# Minibinder design against a Microbacteriaceae acetyltransferase

The target was an acetyltransferase from Microbacteriaceae.

Target sequence: MTSRRTANRVWNLRVNILAASPLIHGHVRERLLRSGGVNPNGTSIRPGVYFASDLVTFGSGGLVERHVTFENREHVSIGSRVYIGPECYIGTSSHEVAGPQQRAGAYKGAGVKIEDGCWIGARAVVLPGITISRGCVIAAGSVVTRTTEPNGLYAGVPATRKKDL

Starting binder: KPIEDMSPDEKKEDNRQFAIQTTKALIKILQNLISDLENGSGSPKDQEQMALFRAGLAIARKILAKLQQ

Predicted starting complex, target first:
């Protein structure tokens, strides 16, 4: 047994098992998350939220709904008054497309930024390296493949700007 | 040493040590949470949380004692 293996598993116990439990009241969830280096900073975090690491920052006044996945091997920055609907996936990891023997080639990671005031609809997917610019609404079920321009409604797979807000 | 290179007996002892360390960590986490709630508002919600954590703590202590036999 090594201390590095133990420390990683204890971090996950604190952040992804205990804090994620629906049996935990919000103020206890917040304390458990902070003890693992994940500071909600006045953002409300619902049960079932997963974090791949502590590489995340939050503004205040927002909400992360149930079962959102932060695949944050690279930094994810969430602004103030951002609402993230249930079951969204925020991904920072990818691979180069390699040859036919193994299509998942060299690792490539890039952070994600969701700027102030955004509303991310349920089950939306945000790909690595994307900035969702301030004041955007991402429709439920959309896959955001390109950085957005501010104050737009984006929808679809791939998501495209549907109207100015 | 990579786990795939361990004998069956080495894997059993490694698993036992992992369980001991995880259970100790859980006990410490629960103790700290209970202490924080004892110093807090005393609301009915806090009392519910403390009751849950005290039950979990009792179970974790029994598990740890068995693991260390």
């Amino acid at each position: 047994m090594t201390s590095r293996r133990t420390a990683n598993r204890v971090w996950n116990l604190r952040v992804n098992i205990l804090a994620a439990s629906p049996l935990i009241h919000g103020h206890v969830r917040e304390r458990l998350l902070r003890s693992g280096g994940v500071n909600p900073n006045g953002t409300s975090i619902r049960p079932g939220v997963y974090f791949a690491s502590d590489l995340v920052t939050f503004g205040s006044g927002g909400l992360v709904e149930r079962h959102v996945t932060f695949e944050n091997r690279e930094h994810v920055s969430i602004g103030s008054r951002v609402y993230i609907g249930p079951e969204c996936y925020i991904g920072t990891s990818s691979h180069e497309v390699a040859g036919p023997q193994q299509r998942a080639g060299a690792y490539k990671g890039a952070g994600v930024k969701i700027e102030d005031g955004c509303w991310i609809g349920a089950r939306a997917v945000v790909l690595p390296g994307i900035t969702i610019s301030r004041g955007c609404v991402i429709a439920a079920g959309s896959v955001v493949t390109r950085t957005t321009e501010p104050n737009g409604l984006y929808a679809g797979v791939p998501a495209t700007r549907k109207k100015d807000l | 040493k990579p786990i795939e290179d361990m004998s069956p007996d080495e894997k059993k002892e490694d698993n036992r040590q992992f369980a001991i360390q995880t259970t100790k960590a859980l006990i410490k986490i629960l103790q700290n949470l209970i202490s924080d709630l004892e110093n807090g508002s005393g609301s009915p919600k806090d009392q519910e949380q403390m009751a849950l954590f005290r039950a979990g703590l009792a179970i974790a202590r029994k598990i740890l004692a068995k693991l260390q036999q």

All structures and outcomes here came from computed predictions, and no affinity was measured.

Trial 1. Serine was put in place of binder Lys45, in helix 2, which lay against target His25 and hydrogen-bonded to it through the backbone. The replacement was predicted to be tolerated, with no real change in rank, and the starting design remained the baseline. Ser45 also hydrogen-bonded to His25, so the long lysine side chain appeared dispensable.

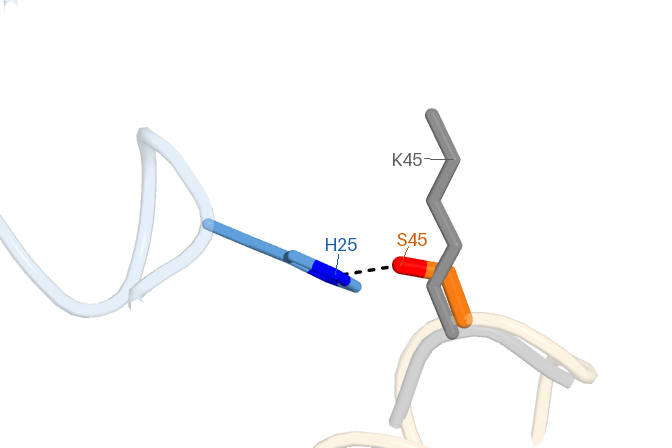
Serine in place of binder Lys45 near target His25, with the old side chain gray, the new one orange and target residues blue. These views use one predicted model apiece and draw its polar contacts as dashes; some don't hold up in repeat predictions, and the text doesn't count them.

Trial 2. Phenylalanine went in place of Asp14, in binder helix 1, which formed a salt bridge with target Arg5. The variant ranked lower and was dropped. It could not be placed reliably on the target, probably because a neutral ring cannot supply the carboxylate's charge pairing.

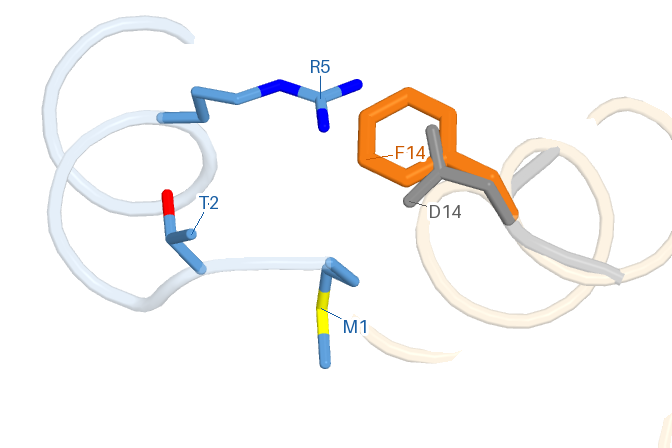
Phenylalanine in place of binder Asp14, overlaid on the baseline pose, with target Met1, Thr2 and Arg5.

Trial 3. The binder received tyrosine in place of Phe18, a helix 1 residue resting on target Arg9, and asparagine in place of Glu48, a helix 2 residue that grazed target His25. Predicted affinity decreased, and neither was kept. The model gave no dependable binding arrangement, and the effects of the added hydroxyl and the lost charge could not be separated.

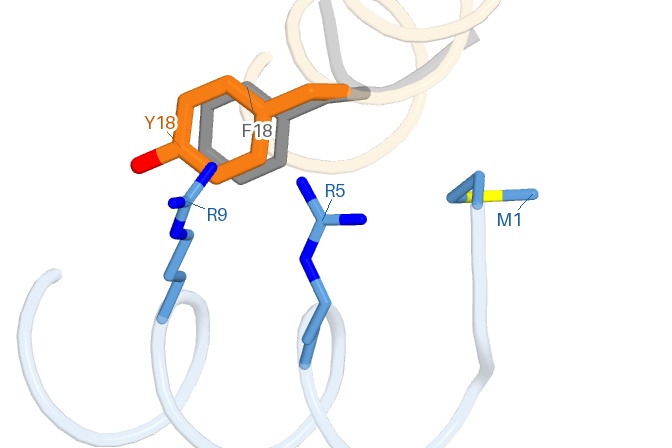
Tyrosine in place of binder Phe18, overlaid on the baseline pose, with target Met1, Arg5 and Arg9.

Trial 4. Leucine in place of binder Ile29 was combined with glutamate in place of Gln49. Ile29 packed against target Arg14 and Leu18. Gln49 hydrogen-bonded to the backbone of target Leu23 and His25 and nestled against Ile24, His25 and Val28. The pair was predicted to be damaging and was discarded. The binder's position became uncertain, perhaps because glutamate lacks glutamine's amide hydrogen-bond donor, though this trial alone could not clear the leucine.

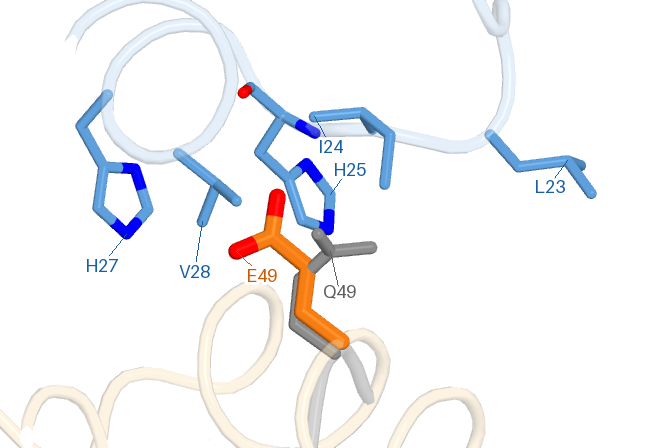
Glutamate in place of binder Gln49, overlaid on the baseline pose, with target Leu23, Ile24, His25, His27 and Val28.

Trial 5. Glutamate was put in place of binder Gln17, which had no lasting target contact, and asparagine in place of Phe53, which covered target Ile24 and Val28 from helix 2. This design ranked lower, leaving the baseline unchanged. No convincing complex emerged. A small polar residue facing a hydrophobic patch was the likelier cause, although neither replacement was tested alone.

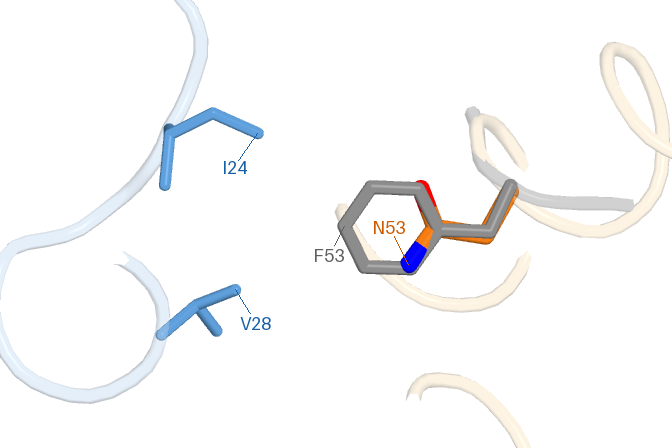
Asparagine in place of binder Phe53, overlaid on the baseline pose, with target Ile24 and Val28.

Trial 6. Glutamate went in place of binder Phe18, whose ring lay on target Arg9. Predicted affinity increased, and this became the baseline. Glu18 formed salt bridges with target Arg5 and Arg9 and packed against Arg5 and Thr6. Elsewhere, binder Leu26 gained contact with target Leu13, while binder Ile29 lost touch with target Leu18. The two arginines apparently suited an acid better than an aromatic ring.

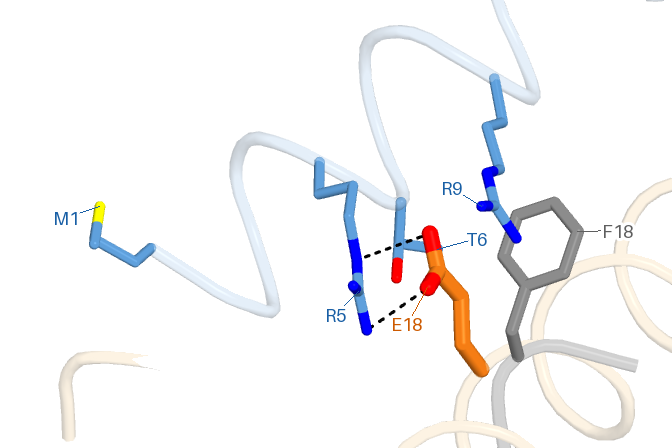
Glutamate in place of binder Phe18, with target Met1, Arg5, Thr6 and Arg9.

Trial 7. Isoleucine was put in place of both Thr22 and Leu33 in binder helix 1. Thr22 only brushed target Thr6, Arg9 and Leu13, while Leu33 sat against target Leu32. The pair was predicted to be advantageous and was carried forward. Ile22 packed against Arg9, and Ile33 reached target Val28 as well as Leu32. Fuller nonpolar packing plausibly helped, but each replacement's share was unknown.

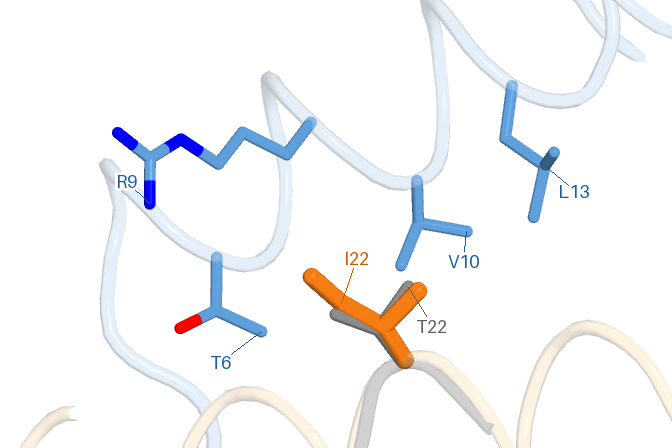
Isoleucine in place of binder Thr22, with target Thr6, Arg9, Val10 and Leu13.

Trial 8. The binder received glutamate in place of Lys45, which still leaned on target His25. The variant ranked higher and became the baseline. Glu45 made the same contact, so packing did not explain the gain. Since neutral serine had made little difference earlier, the negative charge itself may have suited this arginine-rich face of the target.

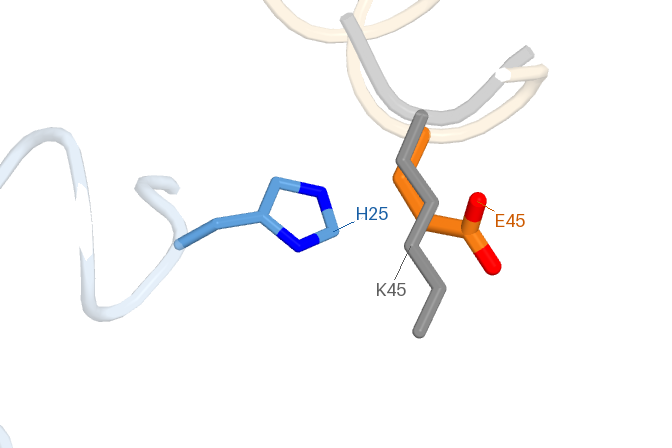
Glutamate in place of binder Lys45, with target His25.

Trial 9. Glutamate went in place of binder Ile3 and Ala25, and methionine in place of Leu30. Ile3, in the N-terminal loop, skimmed target Arg5. In helix 1, Ala25 touched target Val10 and Leu30 had no regular target partner. Predicted affinity increased, and all three were kept. Glu3 formed a salt bridge with Arg5, Glu25 stayed against Val10, and Met30 made no persistent contact. Binder Gln21 also gained a hydrogen bond to target Thr2. The new salt bridge was a plausible cause, but was not tested alone.

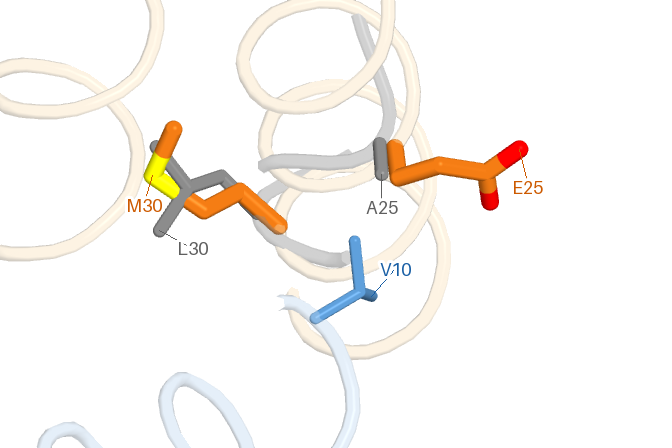
Glutamate in place of binder Ala25 and methionine in place of Leu30, with target Val10.

Trial 10. Alanine was put in place of Lys62, in binder helix 2, which did not consistently touch the target. The rank was essentially unchanged, and the baseline kept lysine. Ala62 also stayed clear, suggesting that the position mattered little to the interface.

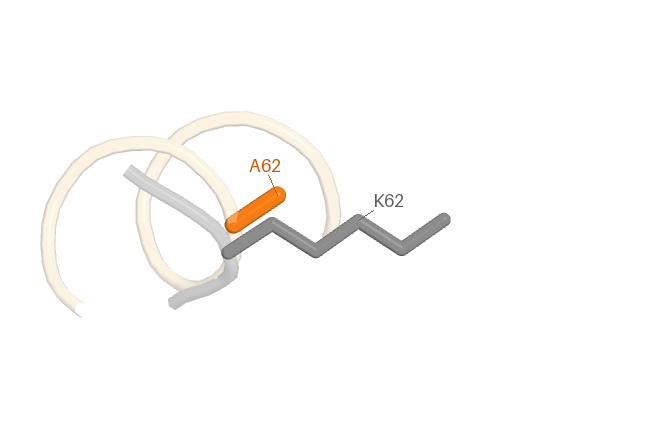
Alanine in place of binder Lys62, with no target residue near enough to draw.

Trial 11. Glutamate went in place of Asp9, in binder helix 1, which had no stable target contact. Predicted affinity held about level, so aspartate stayed. The longer side chain preserved the charge and found no partner, which probably explained the lack of effect.

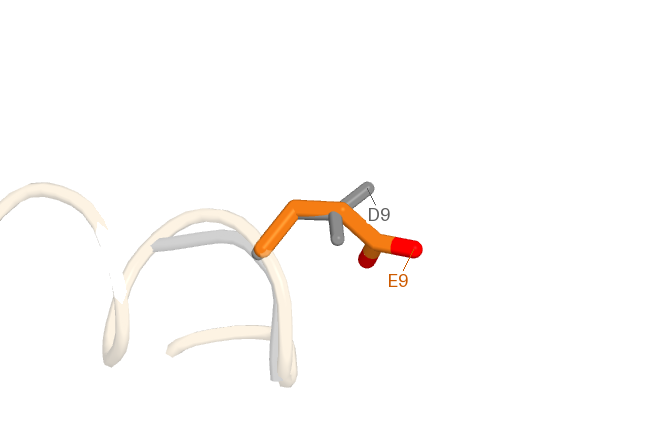
Glutamate in place of binder Asp9, with no target residue within drawing range.

Trial 12. Alanine was restored in place of binder Glu25, which lay against target Val10. This was predicted to be tolerated, without a gain, and the baseline kept glutamate. Ala25 still touched Val10, although binder Gln21 lost its hydrogen bond to target Thr2. Neither Glu25 nor that bond therefore seemed essential to the improvement in trial 9.

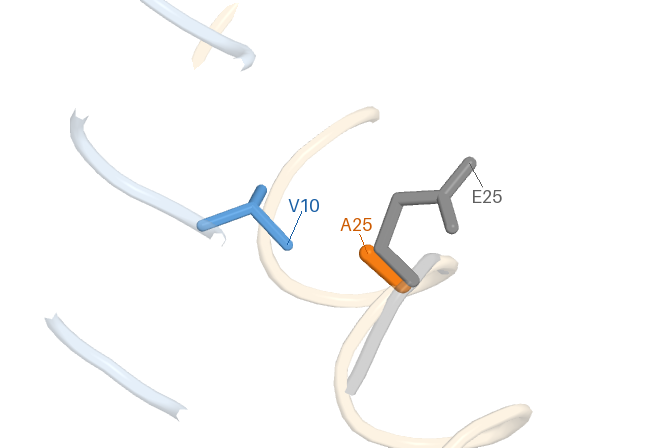
Alanine in place of binder Glu25, with target Val10.

Trial 13. The binder received lysine in place of Ser35, a helix 1 residue without sustained target contact. The design ranked about the same and was not adopted. Lys35 did not engage the target either, so positive charge seemed acceptable there. The bond from binder Gln21 to target Thr2 again disappeared at no evident cost.

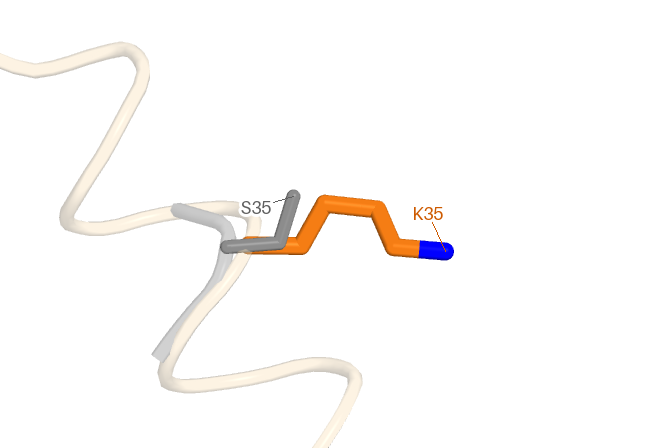
Lysine in place of binder Ser35, with no target residue close enough to show.

Trial 14. Serine in place of binder Asp14 was combined with asparagine in place of Leu26. Asp14 paired with target Arg5, and Leu26 packed against target Leu13 and Leu18. Predicted affinity decreased sharply, and both were rejected. The model no longer settled on a binding position. Removing a salt bridge and putting a polar group against two leucines could each have contributed.

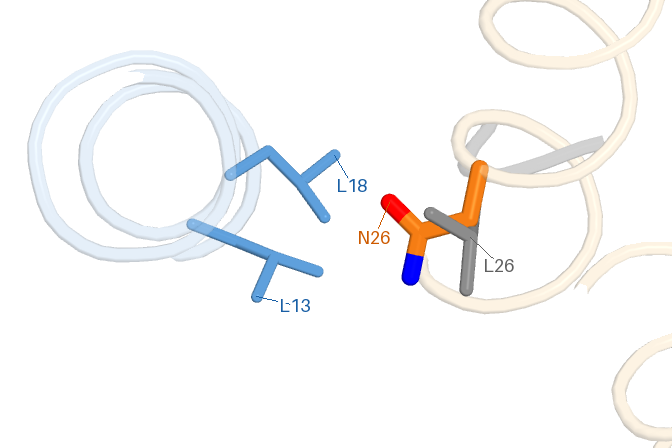
Asparagine in place of binder Leu26, overlaid on the baseline pose, with target Leu13 and Leu18.

Trial 15. Lysine went in place of binder Glu18, which bridged target Arg5 and Arg9 and hydrogen-bonded to Thr6. The variant ranked far lower, and glutamate was retained. Lys18 brought positive charge close to both arginines, making repulsion a likely cause. Binder Asp14 also lost its salt bridge with Arg5, and Gln21 its bond to target Thr2. Binder Ile29 regained contact with target Leu18, which evidently did not compensate.

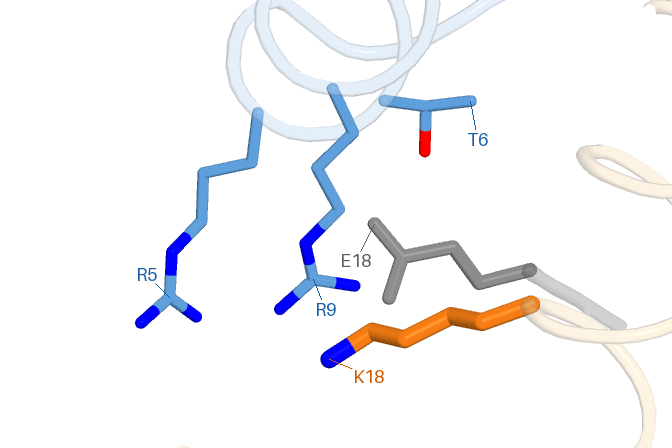
Lysine in place of binder Glu18, with target Arg5, Thr6 and Arg9.

Trial 16. Glutamate alone was put in place of binder Gln49, which still hydrogen-bonded to the backbone of target Leu23 and His25. It was predicted to be severely damaging, and the baseline stood. As in trial 4, no trustworthy complex was found. The two side chains are nearly identical in shape, so the likely problem was losing a hydrogen-bond donor and placing a charge against backbone and nonpolar groups.

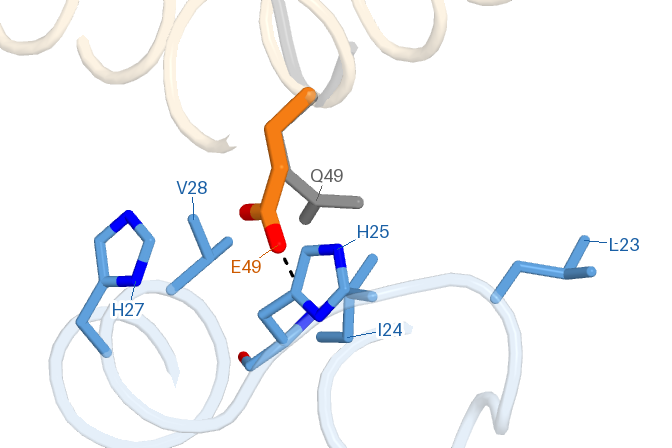
Glutamate in place of binder Gln49, overlaid on the baseline pose, with target Leu23, Ile24, His25, His27 and Val28.

The best design was that of trial 9, which ranked far higher than the start and had a confidently predicted interface. Its replacements were Glu3, Glu18, Ile22, Glu25, Met30, Ile33 and Glu45.

Final binder: KPEEDMSPDEKKEDNRQEAIQITKELIKIMQNIISDLENGSGSPEDQEQMALFRAGLAIARKILAKLQQ

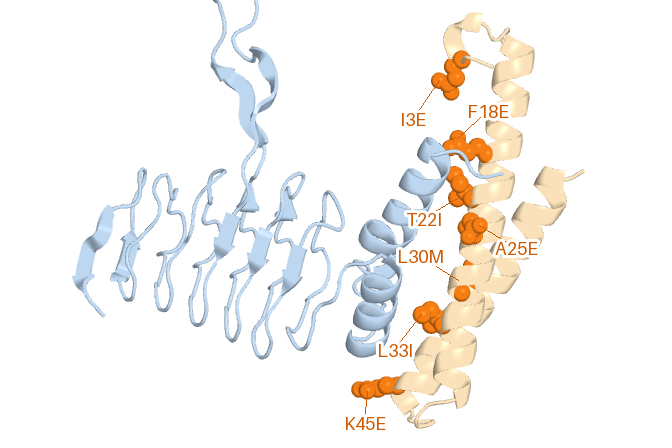
The final complex, with the target pale blue, the binder pale orange and side chains differing from the start as orange spheres.

The predictions favored acidic binder residues facing target Arg5 and Arg9, most clearly Glu18 and Asp14, with Glu3 also pairing with Arg5. They favored glutamate at binder position 45 and neutral glutamine at 49, both beside the target loop bearing His25.

The best model also used nonpolar binder side chains: Ile22 on target Arg9, Leu26 on Leu13 and Leu18, Ile33 on Val28 and Leu32, and Phe53 on Ile24 and Val28. These were only changed in combination, as was Ile29, which lay on target Arg14. Three further binder contacts went untested: Asp36 with target Arg31, Asp46 with His27, and Leu52 with Leu23. Binder positions 9, 25, 35 and 62 accepted the alternatives tried.

The predictions argued against positive charge at binder position 18, loss of the acid at 14, glutamate at 49 and, less certainly, polar residues at 26 or 53.